# A nanobody against a Vibrio MmcQ/YjbR family protein

The target was an MmcQ/YjbR family DNA-binding protein from an unclassified Vibrio.

Target sequence: DALVFKGKGKMFAISAERGGREYVSVKVKPEDGEVLTSQFIDITPGYHLNKRHWVTVYFNGDAEDGLIQDLCERSYDLVVAKLPKAQRTLLGH

Starting nanobody, numbered sequentially along the chain: QVQLVESGGGLVQAGGSLRLSCAASGRTSSISSVGWFRQAPGKEREFVAVVYLGIGIADYAHSVKGRFTISRDNAKNTVYLQMNSLKPEDTAVYYCAVRLRGSVTAEFAYWGQGTQVTVSS

Predicted complex (target, then binder):
């Protein structure tokens, strides 16, 4: 069973369990998704989601809780606020 | 539990600059991100800029990218919006707003009362 999180009617996060591990999947800019999945063991391309625009982040892994919340907040902003595509300000994570 | 006070607004000629401040007080250690929004008369409030304090990323609305810069002074619990190359269409009331860590919603929880920016041609 998955929990779907929406902002102004648009999905920005999905939380569920896979193989006994809880995760959250969030929207990302494709270039940021590539960096995140290369730098973190527990961040993977979106599970059952568009793999260019979503990542899946497993809890209790190598991604700290603060990073996970920041990714959720940024996903909300990408979905609701229509942030510019071209901005590259992610700290090399 | 968090109070926000904007300042630095005013009347400025087109092409000029202003720096807005958003001073936070209260449980400021719980703030996870700070946003700037604006609302012109008769229009819906629109996103201007955001900084995610944990990862240090800033994002901007297309209409202000390259002209506005969000920055912060952690020692003073203050976030700034430097506005350069101002245009008459930037005329609006500017609001800062914050999210808190541990919130069950991704919406901005606390809002300032706003500061007026007027750009004359």
């Amino acid at each position: 069973d998955a929990l779907v999180f929406k902002g102004k009617g648009k999905m920005f996060a999905i939380s569920a369990e896979r193989g006994g591990r809880e995760y959250v999947s969030v929207k990302v800019k494709p270039e940021d998704g590539e960096v995140l999945t290369s730098q973190f063991i527990d961040i993977t391309p979106g599970y059952h989601l568009n793999k260019r625009h979503w990542v899946t982040v497993y809890f209790n892994g190598d991604a700290e809780d603060g990073l996970i919340q920041d990714l959720c907040e940024r996903s909300y902003d990408l979905v609701v606020a229509k942030l510019p595509k071209a901005q590259r300000t992610l700290l090399g994570h | 539990q968090v109070q926000l006070v904007e300042s630095g607004g005013g009347l400025v000629q087109a092409g000029g600059s202003l720096r807005l401040s958003c001073a936070a007080s209260g449980r400021t250690s719980s703030i996870s991100s700070v946003g700037w929004f604006r609302q012109a008369p008769g229009k819906e409030r629109e996103f201007v800029a955001v900084v995610y304090l944990g990862i240090g990323i800033a994002d901007y609305a297309h209409s202000v990218k390259g002209r506005f810069t969000i920055s912060r002074d952690n020692a003073k619990n203050t976030v700034y919006l430097q506005m350069n190359s101002l245009k008459p269409e930037d005329t609006a009331v500017y609001y800062c707003a914050v999210r808190l860590r541990g919130s069950v919603t991704a919406e901005f929880a606390y809002w300032g009362q706003g500061t007026q920016v007027t750009v004359s041609s």

Every structure and effect described here was computed, so each verdict is a prediction rather than a laboratory measurement.

## Across the three binding loops

The starting nanobody served as the first template. The mutation S33T altered a CDR1 serine that hydrogen-bonded to target E73, and it was predicted to be neutral. Threonine also has a hydroxyl, and it kept the bond. The pose shifted, bringing binder R45 against target H93 and binder I55 against target L67 and L71, while binder Y52 and R99 stopped packing on E73. The template was unchanged.

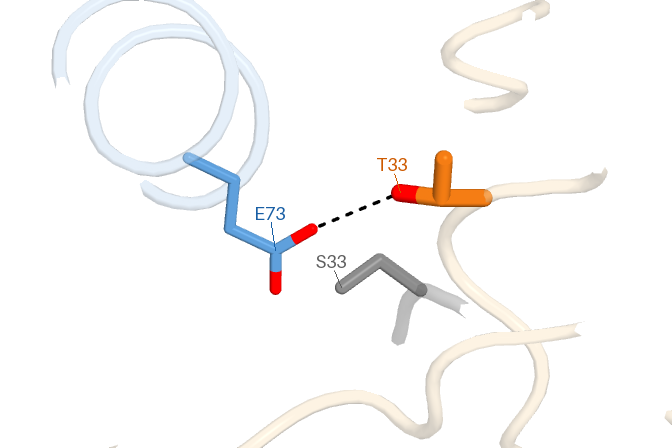
S33T beside target E73, with the old side chain in gray, the new one in orange and target residues in blue. Throughout, dashed lines are the polar contacts of just the one model drawn; the text counts only contacts that most of the models share.

Y52G removed a CDR2 tyrosine that lay against target E73, R74 and D77 and hydrogen-bonded to D77. The modelled interaction became far weaker, and no reliable complex was obtained. Glycine offers neither a ring nor a hydroxyl, so both packing and polar contact were probably lost.

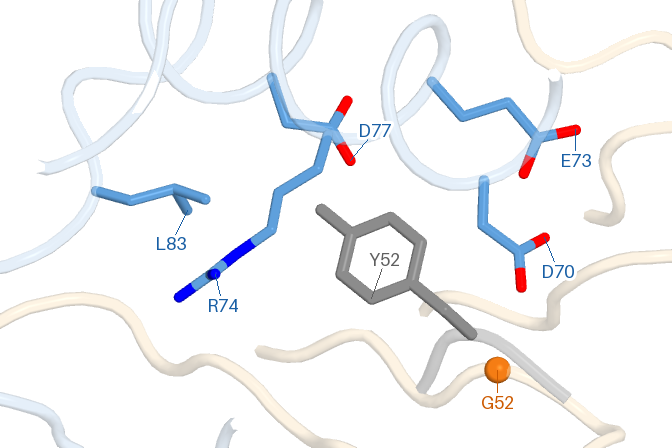
Y52G, overlaid on the template's pose, near target E73, R74 and D77.

One mutant combined S32D, Y52F, R101K and G102M. Besides Y52, these affected S32, which hydrogen-bonded to target E73; R101, which touched target Q69 and formed a salt bridge with D70; and G102, whose backbone bonded to Q69. The set was predicted to be strongly deleterious and gave no dependable pose. An acid beside E73 and the loss of the tyrosine hydroxyl were plausible causes, though neither was tested alone.

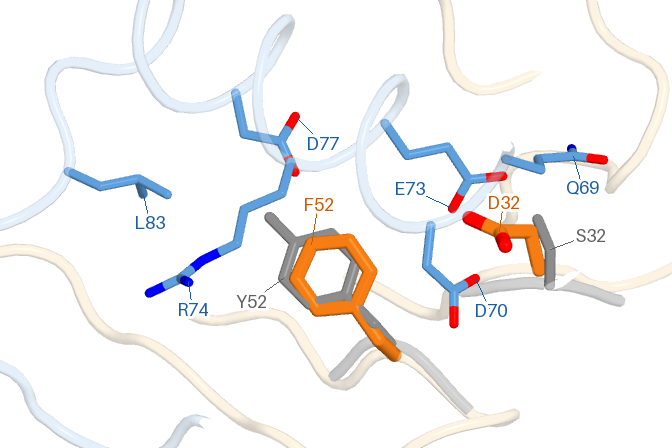
Y52F and S32D, overlaid on the template's pose, near target D70, E73 and D77.

S32D was also tried with R99L and F108W. In CDR3, R99 had formed salt bridges with target E73 and D77, whereas F108 only grazed D77. Predicted binding fell sharply, leaving the nanobody without a clear placement. Removing a positive charge while adding a negative one probably suited this acidic helix poorly.

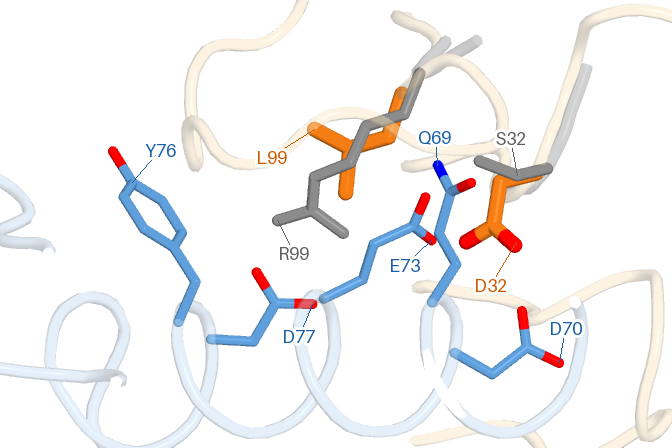
R99L and S32D, overlaid on the template's pose, near target E73 and D77.

G54K, I55R and D59Y changed CDR2 together. G54 had brushed target D70, I55 had packed on it and bonded to it through the backbone, and D59 had paired with target K29 and R74. The modelled interaction was much weaker, with no trustworthy pose. Losing the D59 salt bridges or putting a charge at position 55 could each have contributed.

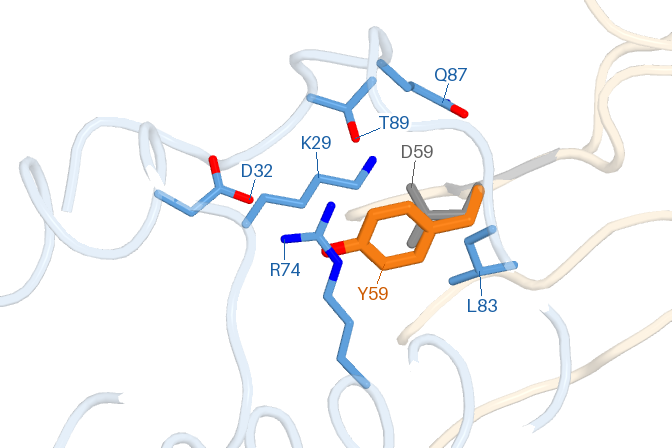
D59Y, overlaid on the template's pose, near target K29 and R74.

S33R replaced the serine bonded to target E73 with arginine. This was predicted to diminish binding severely, and no convincing complex emerged. Although the charges were complementary, arginine was probably too large for a site that accepted serine and threonine.

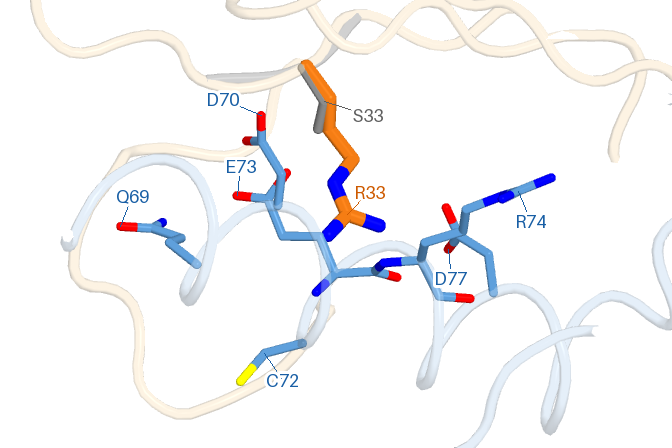
S33R, overlaid on the template's pose, near target E73 and D77.

Another mutant carried Y52F, G54Q, I55Y and E107I. The original residues included Y52, bonded to target D77, G54 and I55 beside target D70, and E107, in marginal contact with target Y76. The combination was predicted to be highly deleterious, and its pose was uncertain. The missing hydroxyl at 52 or the bulky ring at 55 may have mattered, but their effects could not be separated.

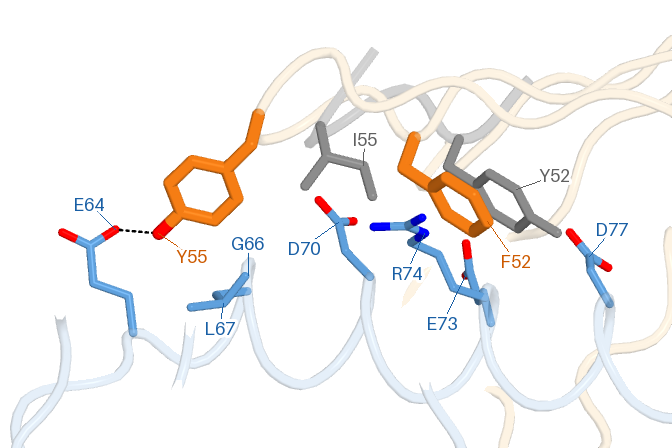
Y52F and I55Y among target L67, D70, R74 and D77.

## CDR2 and the neighboring CDR3 arginines

L53I, G54R and I57L were introduced together. L53 had made no consistent contact, G54 had lain lightly against target D70, and I57 had packed on target R74. The modelled interaction got stronger, and this mutant became the template. R54 formed a salt bridge with target E64, packed on G66 and D70, and bonded to D70 through its backbone. Binder L57 reached target D32 as well as R74, while binder I53 grazed D70 and Y52 gained packing on it. The long, positive arginine appeared well suited to reaching another acid.

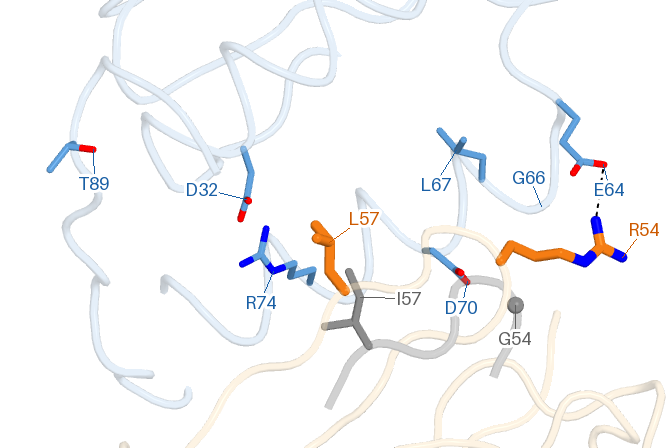
G54R and I57L near target D32, E64, D70 and R74.

R54G reverted only the arginine that contacted target E64, G66 and D70. It was predicted to diminish binding. Glycine retained just the backbone bond to D70, which suggested that the arginine side chain had supplied at least part of the earlier gain.

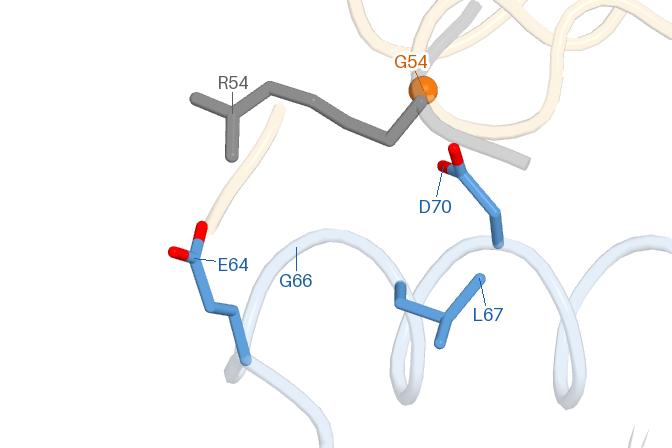
R54G near target E64, G66 and D70.

I53L, L57I and R101Y altered a faint contact with target D70, the packing on target D32 and R74, and a salt bridge with D70, respectively. Together they were predicted to be neutral, so the template stayed. Binder L53 and I57 made the same contacts as their predecessors, while Y101 rested on target G66 and Q69. That packing may have offset the lost salt bridge.

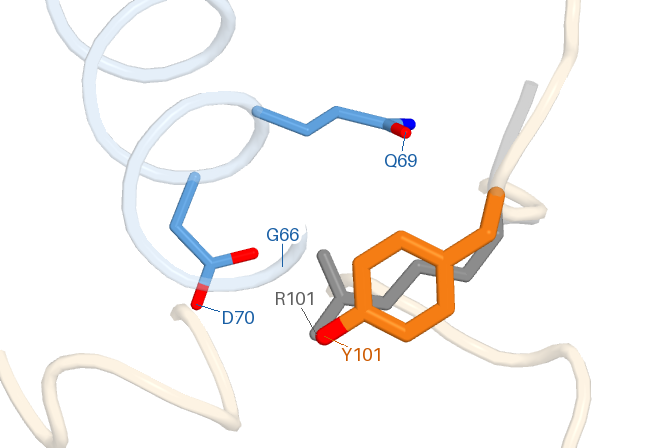
R101Y near target G66, Q69 and D70.

I53L, R54G and L57I, which undid the template's CDR2 changes at target D32, E64, G66 and D70, were combined with E107D at a position without stable contacts. The modelled interaction weakened. The E64 salt bridge and the packing on G66 and D32 disappeared, and binder D107 merely skimmed target Y76. The loss of R54, already unfavorable alone, was the likeliest cause.

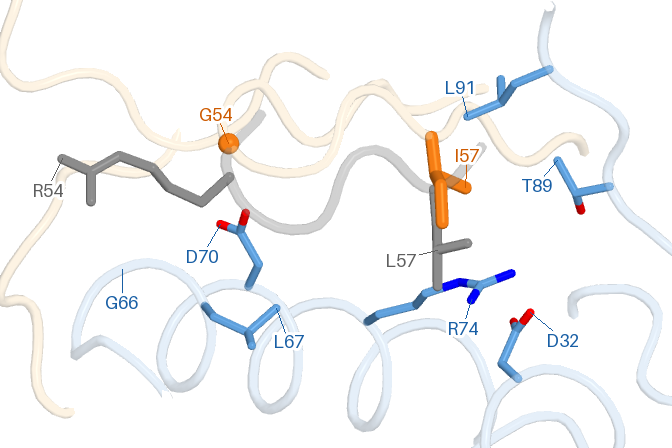
R54G and L57I near target D32, G66, D70 and R74.

R99D reversed the charge of the arginine that bridged target E73 and D77. Predicted binding dropped steeply, and no credible pose remained. Aspartate could not replace the salt bridges and was probably repelled by both acids.

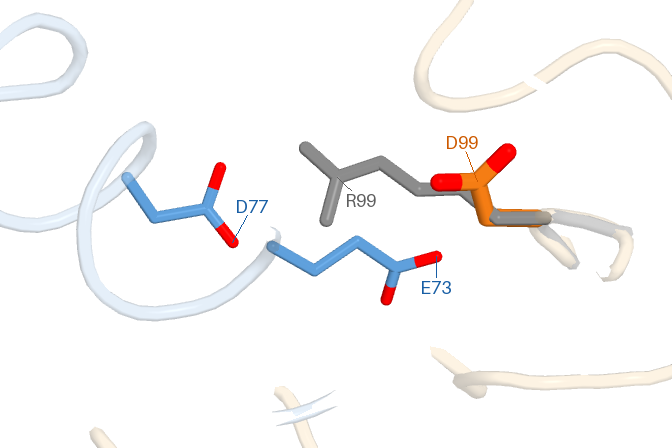
R99D, overlaid on the template's pose, beside target E73 and D77.

## Hydrophobic contacts and the edges of the interface

I55L changed the branching of a CDR2 residue that packed on target D70 and L71. The mutation was predicted to be beneficial and was carried forward. Leucine kept these contacts and the backbone bond to D70, and added target L67 and R74, although binder R54 stopped packing on D70. Its shape probably fitted this partly hydrophobic patch better in this template.

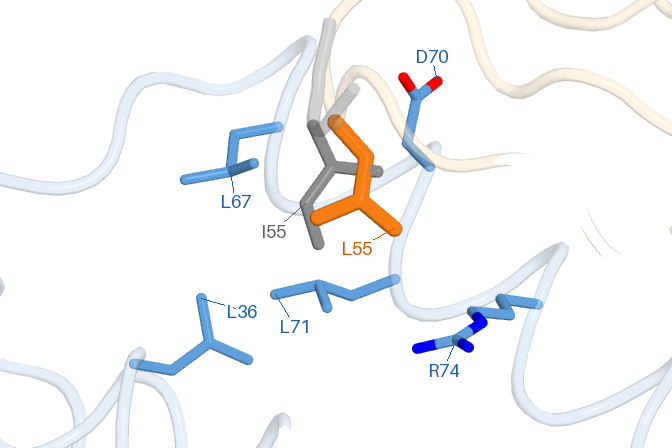
I55L among target L67, D70, L71 and R74.

V50M lengthened a CDR2 residue at the fringe of target D77. The modelled interaction became weaker. Methionine still only grazed D77, but the pose shifted: binder L57 gained packing on target R74, and binder I53 lost a backbone bond to target D70. The larger side chain may have displaced the loop without adding useful contact.

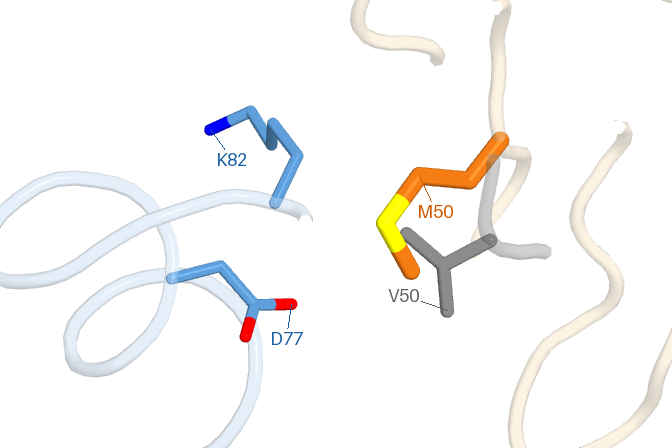
V50M near target D77 and K82.

T105H changed a CDR3 residue that had no persistent contact with the target. It was predicted to boost binding and entered the template. The histidine made no persistent contact either; elsewhere, binder L57 gained packing on target R74 and binder L55 lost it on L67. These contacts did not clearly explain the gain.

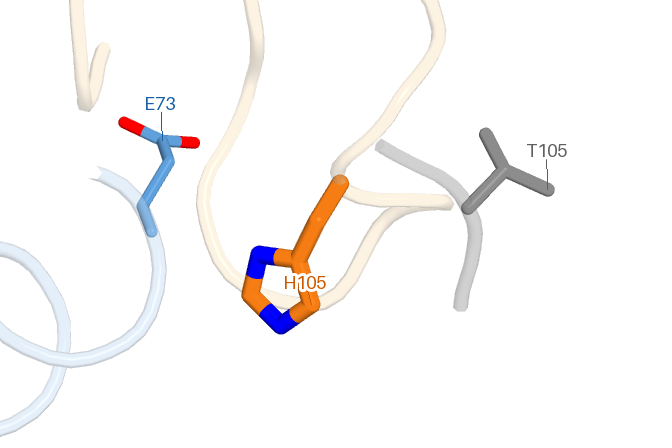
T105H near target E73, with the earlier binder overlaid on the mutant's pose.

L55R, D59E and R99S altered the packing on target D70, L71 and R74, the salt bridges with target K29 and R74, and those with target E73 and D77, respectively. The mutant was predicted to be strongly deleterious and could not be placed reliably. Losing R99 and introducing a charge beside L71 were both reasonable suspects, and the effect of D59E alone remained unknown.

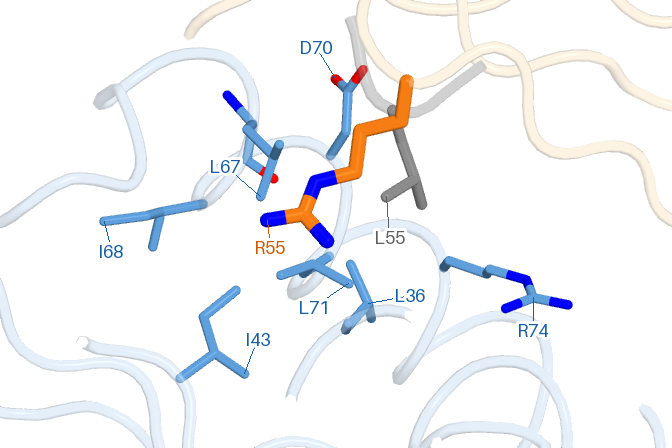
L55R, overlaid on the template's pose, near target L67, D70, L71 and R74.

L55I was combined with A106P, E107P and F108Y in CDR3. L55 had packed on target D70, L71 and R74, and A106 on target Y76, while E107 and F108 had no regular partners. The modelled interaction grew stronger, making this the new template. In a shifted pose, I55 packed on target L67, D70 and L71, P106 on target E73, and binder V104 on target F12. P107 and Y108 made no lasting contact. The prolines may have stiffened CDR3 in a useful shape, but no single mutation could be credited.

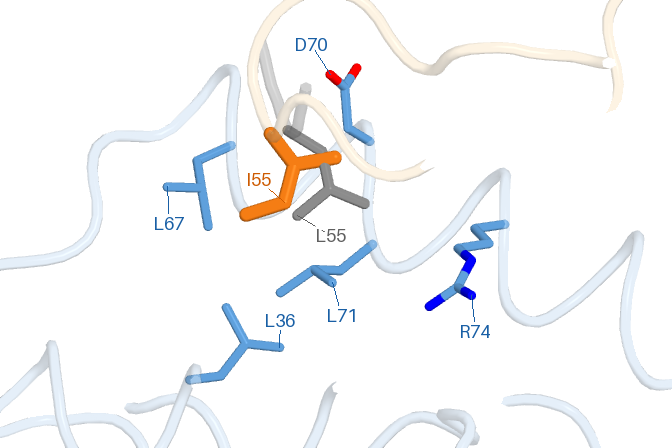
L55I among target L67, D70, L71 and R74.

L57K placed lysine where leucine had packed on target D32 and R74. Binding was predicted to be greatly diminished, with no well-defined complex. Despite the nearby acid, lysine probably lost hydrophobic packing and brought a like charge close to R74.

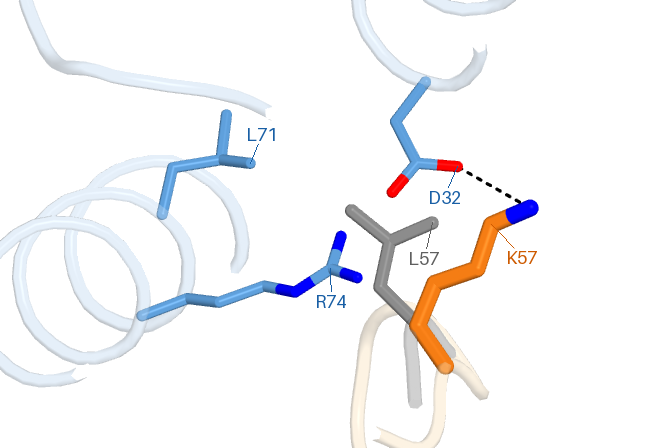
L57K near target D32, L71 and R74.

R99W exchanged the arginine paired with target E73 and D77 for a large aromatic residue. The modelled interaction was far weaker, and the pose was unresolved. Like aspartate, tryptophan lacked the positive charge that this pair of acids appeared to require.

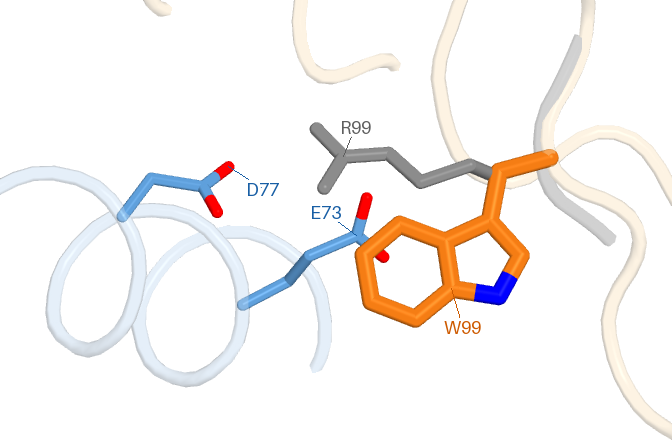
R99W, overlaid on the template's pose, beside target E73 and D77.

## The resulting interface

The best design carried L53I, G54R, I57L, T105H, A106P, E107P and F108Y, with position 55 back to isoleucine. It had a confidently modelled interface and was predicted to bind far better than the starting nanobody.

Final sequence: QVQLVESGGGLVQAGGSLRLSCAASGRTSSISSVGWFRQAPGKEREFVAVVYIRIGLADYAHSVKGRFTISRDNAKNTVYLQMNSLKPEDTAVYYCAVRLRGSVHPPYAYWGQGTQVTVSS

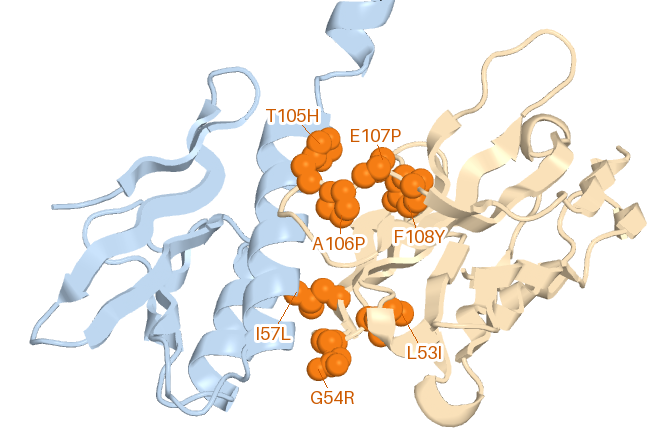
The final complex, with the target in pale blue, the binder in pale orange and side chains that differ from the start as orange spheres.

The predictions favored a binder matched to the acidic helix face formed by target D70, E73 and D77. At its center, they favored arginine at 99 to bridge E73 and D77, tyrosine at 52 to pack on the helix and bond to D77, and small hydroxyl side chains at 32 and 33 facing E73. Arginine at 54 extended the interface to target E64. Position 101 appeared more tolerant, accepting tyrosine alongside two conservative changes.

Around this core, the models favored leucine or isoleucine at 55, against target L67 and L71, and at 57, against target D32 and R74. Binder D59 paired with target K29 and R74, although it was never mutated alone. In the final CDR3, V104 packed on target F12 and C72, H105 on Y76, and P106 on E73.

The changes to avoid, according to the predictions, were replacing R99, reducing Y52 or R54 to glycine, adding bulk with arginine at 33 or methionine at 50, and putting lysine at 57. Even on this acidic target, positive charge was favored only where it had room and a suitable partner.